A phenylalanine sits in a surface loop of the target, a bacterial Rieske domain-containing protein, with nonpolar residues beside it and acidic loops nearby. This is the site that our antibody Fv is modelled to cover.

Target sequence: MVTEMVEEYTKICAEADISEGEVRTFDINGRPIAVAKYEGNIYAVDDICTHDGGDLGEGDVIKGQIQCPRHGARFDLKTGEVTRMPAVFAIETHEVKIVAGEVYVAVPA

Starting Fv: VH: QVQLVQSGAEVKKPGSSVKVSCKASGYTFTHRMWEWVRQAPGQGLEWMGIIATNMGMTDYNQRFKGRVTITADESTSTAYMELSSLRSEDTAVYYCARPRPPAIVGMALWGQGTLVTVSS VL: DIVMTQTPLSLSVTPGQPASISCRSSQSLVLKGGINRLHWYLQKPGQSPQLLIYEASNRFSGVPDRFSGSGSGTDFTLKISRVEAEDVGVYYCMQRLEVTATFGQGTKLEIK

Backbone model:
Amino acid sequence: MVTEMVEEYTKICAEADISEGEVRTFDINGRPIAVAKYEGNIYAVDDICTHDGGDLGEGDVIKGQIQCPRHGARFDLKTGEVTRMPAVFAIETHEVKIVAGEVYVAVPA
Amino acid sequence: QVQLVQSGAEVKKPGSSVKVSCKASGYTFTHRMWEWVRQAPGQGLEWMGIIATNMGMTDYNQRFKGRVTITADESTSTAYMELSSLRSEDTAVYYCARPRPPAIVGMALWGQGTLVTVSS
Amino acid sequence: DIVMTQTPLSLSVTPGQPASISCRSSQSLVLKGGINRLHWYLQKPGQSPQLLIYEASNRFSGVPDRFSGSGSGTDFTLKISRVEAEDVGVYYCMQRLEVTATFGQGTKLEIK
């Protein structure tokens, strides 16, 4: 069976509005999404830490990882995989594209 | 498409051990967790435990602590569940399960199940 | 330990009619971020369980839209708007507030 996917990109901000190492949270299609810049690249991941629901957008970017401010769980920004406990379950990552200096993020409705 | 294929049915005597395997085939991406769930005949589902291979972490349902060991070999994409000191009440179908995005916390992929019969 | 209680334990439905299954947890399953760690599974006769609904209300890929989940905290409901013959099986709710998981007792759905 062919999986039907409807990708819906949402314009969130100018690329220049996000500083290196900065994380911002956006509500996209009802989902809180953390958007981070690291080494010039923009990444989008779920804002909700899988350990206890902490807001990842209030955390830090550390060596390509986003760290939850509550108990220090870390997730890889590229893959969403857990890189530091106490989280065990990964977070979801979302496609990002830059068009004419504007950031777009794909989050299914 | 990722599939989970488990080892075949087993008949065991009380006091022995069983080791069930679960092999992932097809495309597997970023999934580092393997879980085991069992179901006795006519009964509901019972979670047994989990291994998270990227963190070297295992966790078990306390009902099985001391008797269950979950391991994984990432090089062969295979997980194992070993249950020791078998009793007749351990007769059940044993399932492996794994997450699949977007249901990362849920068990979205399931093996076909392995019947283990413990009888004297 | 978190206890999951399903009601009813058995349900007999005329094809085309709605069905509703309740699941109650002994403690709140909502995380600080508002996500409910409650999932629904269907086990059809002779088959492995299959995921229907994750995080209380999200339909998993390939699940027909006649299935819907609702609720928050301790009380959750699975609804089937129009039961079909292929919906026969046992429905389980499962909590995963933390790493360990607990299933409800199951609700057997049969066709009249």

Every structure here is computed, and every effect on binding is a prediction model's judgement of the interface, not a measurement. The prefixes H: and L: mark the heavy and light chains, and residues without a prefix belong to the target. Numbering is sequential along each chain.

At the start, that phenylalanine, F89, lies against H:M33, H:I50, H:V105 and L:R96. H:R32 forms a salt bridge with E81, while H:N54, L:K32 and L:R37 hydrogen-bond to the backbone of V82, D52 and T50, respectively. Each round modifies the parent sequence, the best design so far, and is compared with it.

Round 1 makes H:I104V, which is predicted to be deleterious. The isoleucine, in CDR-H3, rests on A90, I91 and E92. Valine is shorter by one carbon and may cover this stretch less well, but the variant yields no reliable pose in which to check. Isoleucine stays.

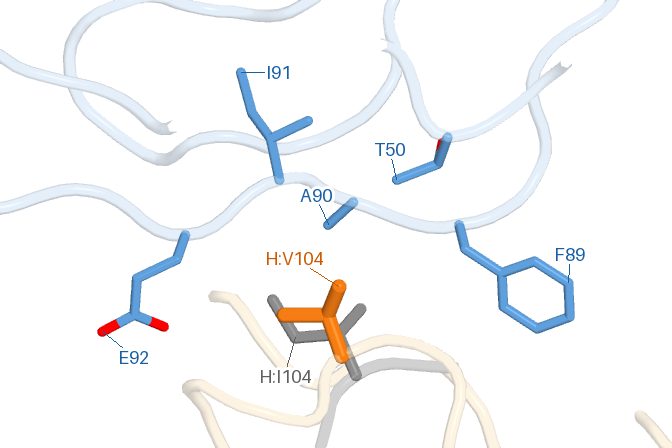
H:I104V near A90, I91 and E92, with the old side chain in gray, the new one in orange and target residues in blue. In every panel, a dashed line is a polar contact in that particular model; the description keeps to bonds found in a majority of the models.

Round 2 pairs H:M55L with L:G33R, and the result is superior by the score. In CDR-H2, leucine keeps methionine's contacts with V82 and M85 and trades R84 for V88. In CDR-L1, where glycine only grazed G53, arginine lies along P32, I48 and D55, forms salt bridges with D47 and D55, and hydrogen-bonds to the D47 backbone. A positive charge plausibly suits this acidic patch, though neither substitution can be credited alone. Both enter the parent sequence.

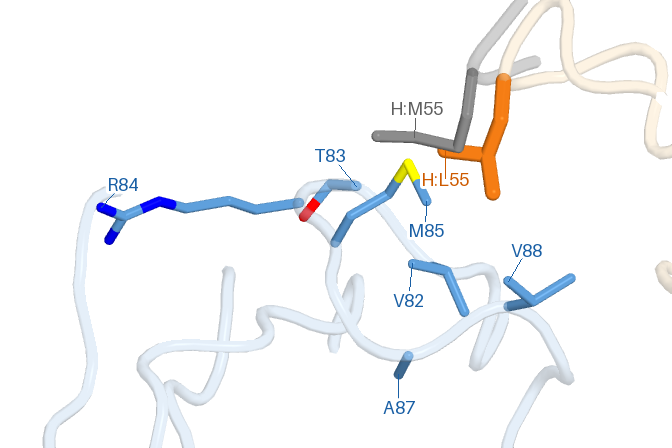
H:M55L among V82, R84, M85 and V88.

In round 3, H:P102E is predicted to be strongly deleterious. This CDR-H3 proline hardly reaches E92, so lost contact explains little, and the variant cannot be placed with confidence. Proline may hold the loop in shape, or glutamate may be repelled by E92. The substitution is dropped.

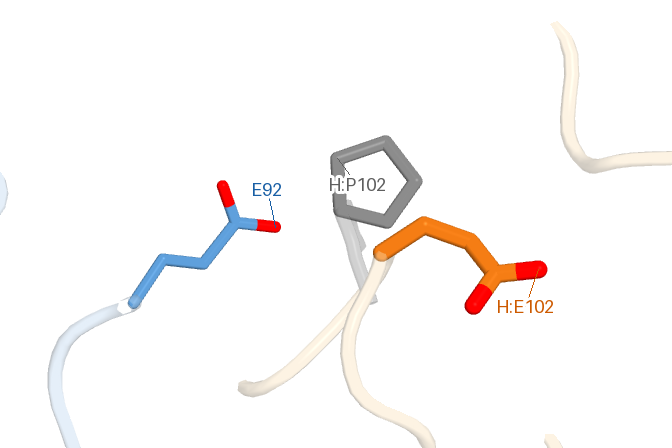
H:P102E beside E92.

Round 4 combines H:R32F and H:L55M and is far inferior by the score, with no dependable pose. Phenylalanine in CDR-H1 cannot reproduce arginine's salt bridge to E81, and methionine replaces the leucine lying on V82, M85 and V88. The lost charge pair is a reasonable suspect, but the two effects are not separated. Neither substitution is kept.

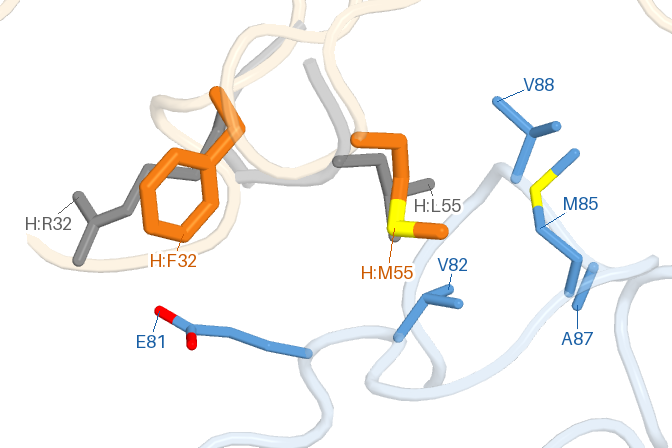
H:R32F and H:L55M with E81, V82, M85 and V88.

Round 5 introduces L:L31G and L:K32E, together predicted to be highly deleterious. In the parent's CDR-L1, the leucine touches D52, while the lysine lies against G53 and R70 and shares a backbone hydrogen bond with D52. Glutamate might seem a better neighbor for R70, but it also brings negative charge toward an acidic loop, and glycine removes packing and adds flexibility. The variant's placement is too uncertain to decide between these explanations, and the parent stands.

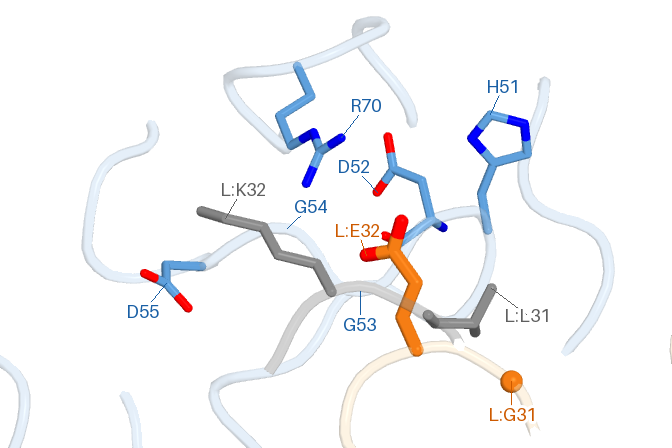
L:L31G and L:K32E near D52, G53, D55 and R70.

L:R37H, in round 6, is much inferior by the score. The CDR-L1 arginine donates a hydrogen bond to the T50 backbone. Histidine, shorter and mostly uncharged, probably cannot span the same distance, although no trustworthy pose shows this. Arginine is retained.

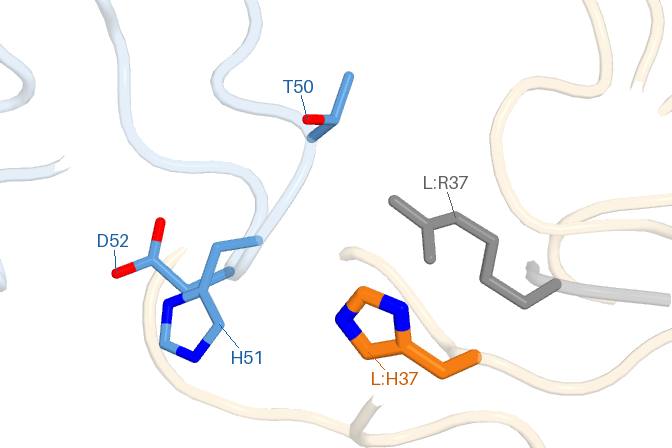
L:R37H beside T50, H51 and D52.

Round 7 tests H:L55Y with H:R100G, and the predicted effect is strongly deleterious, leaving the complex poorly defined. Tyrosine may be too bulky for leucine's place against V82, M85 and V88. H:R100 has no consistent contact with the target, but glycine there could loosen CDR-H3. Either could be responsible, and both are discarded.

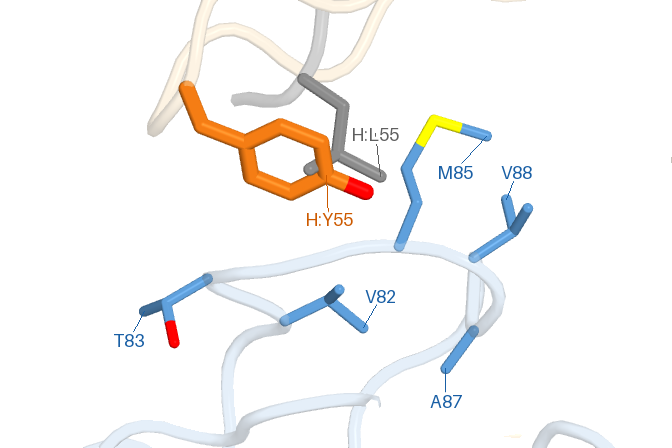
H:L55Y among V82, M85 and V88.

Round 8 makes H:M33A, which is predicted to be beneficial. Alanine in CDR-H1 still touches F89, as methionine did. Elsewhere, H:M57 gains contact with M85 and H:P101 with E92, while L:R33 loses its packing on D55 and its hydrogen bond to the D47 backbone. The smaller side chain may let the Fv settle differently around the F89 ring. This variant becomes the parent sequence.

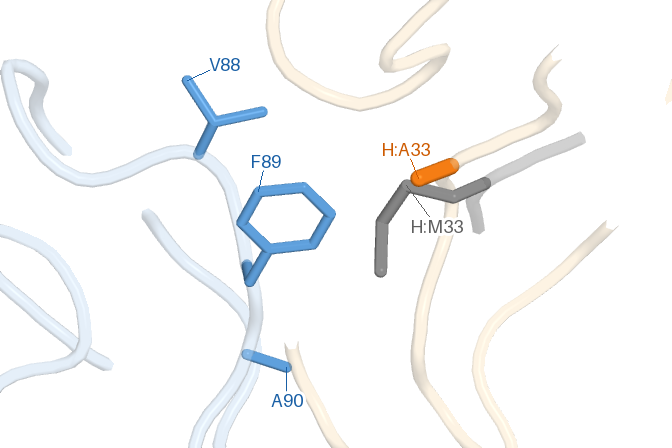
H:M33A with V88, F89 and A90.

In round 9, H:R32H is inferior by the score. Histidine still touches E81 but forms no salt bridge. Its neighbors also let go: H:T30 of the T79 backbone, H:H31 of A90, and H:A33 of F89. New contacts of H:I104 with F89 and L:R33 with D55 apparently fail to compensate. This single substitution suggests that arginine's charge and reach help anchor CDR-H1, and arginine stays.

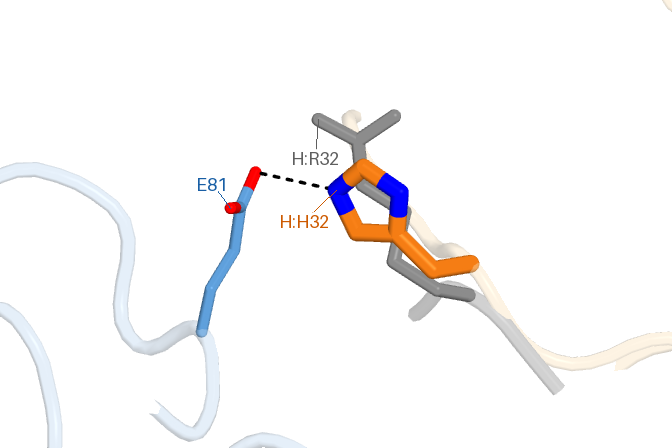
H:R32H beside E81.

Round 10 brings H:T30F and L:I35M, a pair predicted to be neutral. In CDR-H1, phenylalanine exchanges threonine's hydrogen bond to the T79 backbone for packing against T79 and E81. In CDR-L1, methionine keeps isoleucine's contact with I48 and adds G53. Extra contact need not make a better interface, and the parent is unchanged.

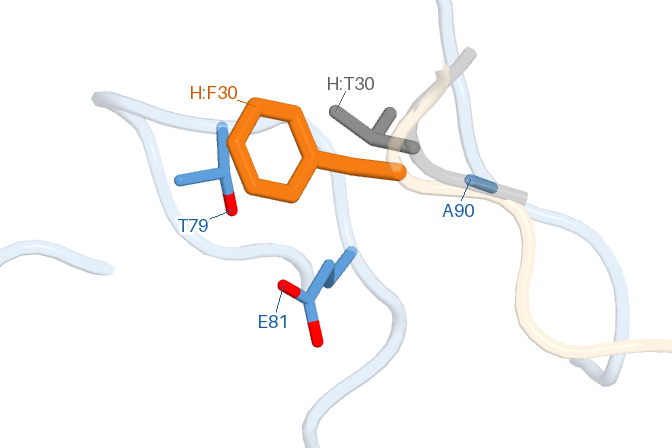
H:T30F near T79, E81 and A90.

With H:M57Y, round 11 gives a design that is superior by the score. Tyrosine in CDR-H2 meets the same partners as methionine, M85 and V88. Meanwhile L:R33 regains its packing against D55, and H:P101 loses E92. A broad, rigid ring may cover this nonpolar patch better than a flexible chain does. Tyrosine is carried forward.

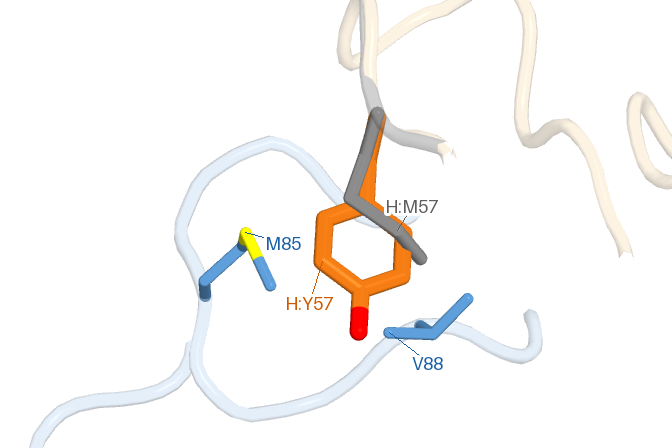
H:M57Y against M85 and V88.

Round 12, L:L97Q, leaves the score essentially unchanged. The CDR-L3 leucine only brushes H51, and glutamine finds no lasting partner, as one might expect at the rim of an interface. The parent keeps leucine.

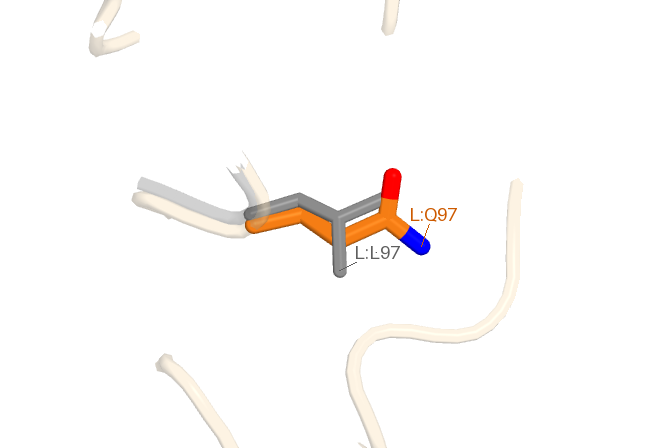
L:L97Q, with no target residue close enough to be drawn.

In round 13, H:T30K is predicted to be neutral. Threonine in the current parent just grazes E81, and lysine makes only glancing contact with T79, E81 and A90, while H:P101 returns to E92. The added charge forms no salt bridge despite the nearby glutamate. Lysine is not adopted.

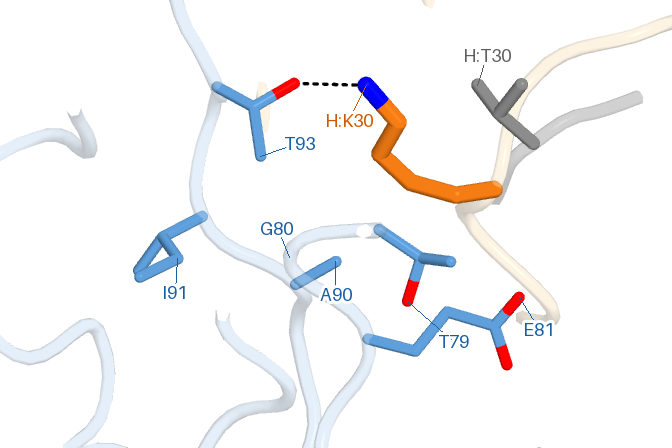
H:T30K near T79, E81 and A90.

Round 14 makes H:V105W, which is far inferior by the score. The CDR-H3 valine sits against F89. Tryptophan keeps that contact, adds packing with T50 and hydrogen-bonds to its backbone, so the contacts alone do not explain the loss. The large ring may crowd the space between T50 and F89. Valine remains.

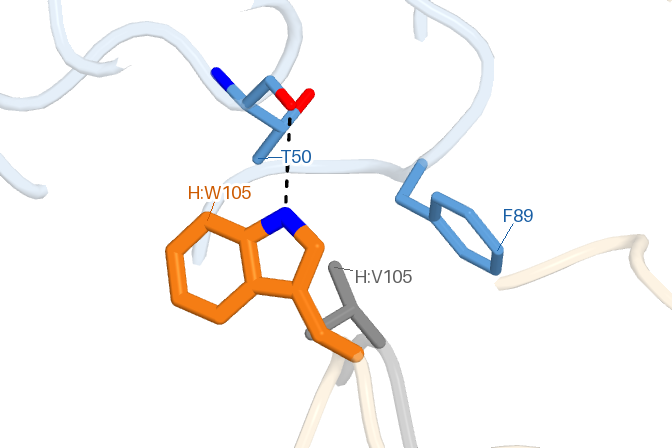
H:V105W with T50 and F89.

L:L97P, in round 15, scores about level with the parent sequence. Proline, like leucine, scarcely reaches H51. Together with the glutamine result, this suggests that the side chain here contributes little. The substitution is not carried forward.

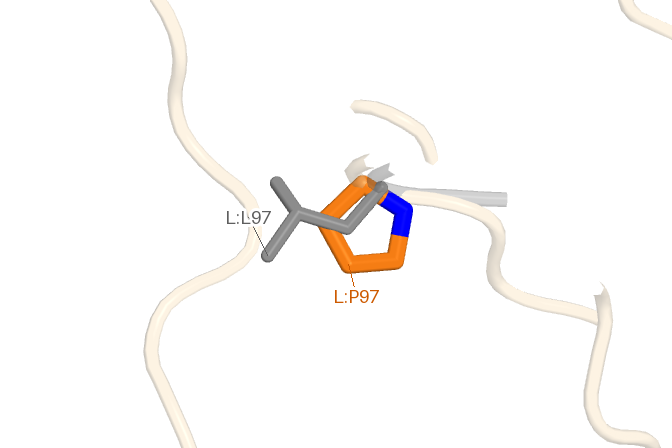
L:L97P, with no target residue within drawing range.

Round 16 tests H:Y57F, and the prediction is neutral. Phenylalanine covers M85 and V88 as tyrosine does, and H:T30 picks up contact with T79. Since the two side chains differ only by a hydroxyl, the advantage over methionine probably comes from the ring. The parent keeps tyrosine.

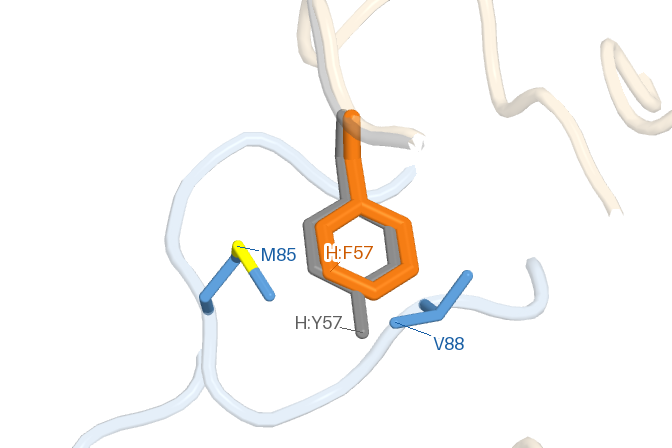
H:Y57F against M85 and V88.

In round 17, H:H31S is predicted to be beneficial. Histidine rests on A90, whereas serine only skims it. However, H:F29 now lies against A90 and I91, and H:T30 against T79. A smaller residue seems to let the rest of CDR-H1 approach the target. Serine joins the parent sequence.

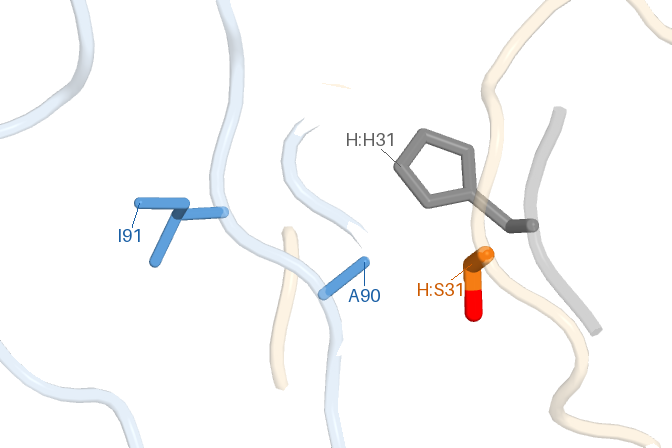
H:H31S beside A90 and I91.

The best design of the series carries H:H31S, H:M33A, H:M55L, H:M57Y and L:G33R. It is far superior to the start by the score, and its interface is predicted with confidence.

Final Fv: VH: QVQLVQSGAEVKKPGSSVKVSCKASGYTFTSRAWEWVRQAPGQGLEWMGIIATNLGYTDYNQRFKGRVTITADESTSTAYMELSSLRSEDTAVYYCARPRPPAIVGMALWGQGTLVTVSS VL: DIVMTQTPLSLSVTPGQPASISCRSSQSLVLKRGINRLHWYLQKPGQSPQLLIYEASNRFSGVPDRFSGSGSGTDFTLKISRVEAEDVGVYYCMQRLEVTATFGQGTKLEIK

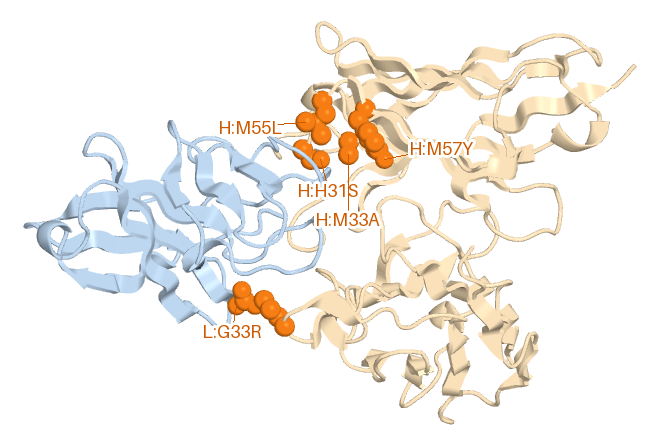
The whole final complex, with the target in pale blue, the Fv in pale orange and side chains that differ from the start as orange spheres.

What does this target want from a binder? The predictions favor nonpolar side chains of modest size around F89, namely H:A33, H:I50 and H:V105, with L:R96 packing alongside. Over the adjoining V82, M85 and V88 surface, they favor an aromatic ring at H:57, either tyrosine or phenylalanine. Leucine at H:55 fits there too, although it is never tested alone. In CDR-H1, small residues at H:31 and H:33 appear to make room for their neighbors, while H:104 does better as isoleucine than as valine in the starting design.

Around this core, the predictions favor long, positively charged side chains: H:R32 for E81, L:R37 for the T50 backbone and, on the evidence of a paired substitution, L:R33 for D47 and D55. H:N54 and L:K32 supply further hydrogen bonds to the target backbone. H:30 and L:97 tolerate the alternatives tried.

The changes to avoid are histidine in place of H:R32 or L:R37, tryptophan at H:105 and glutamate in place of H:P102. The pairs H:R32F with H:L55M, L:L31G with L:K32E, and H:L55Y with H:R100G are also predicted to be costly, though each partner's share is unresolved.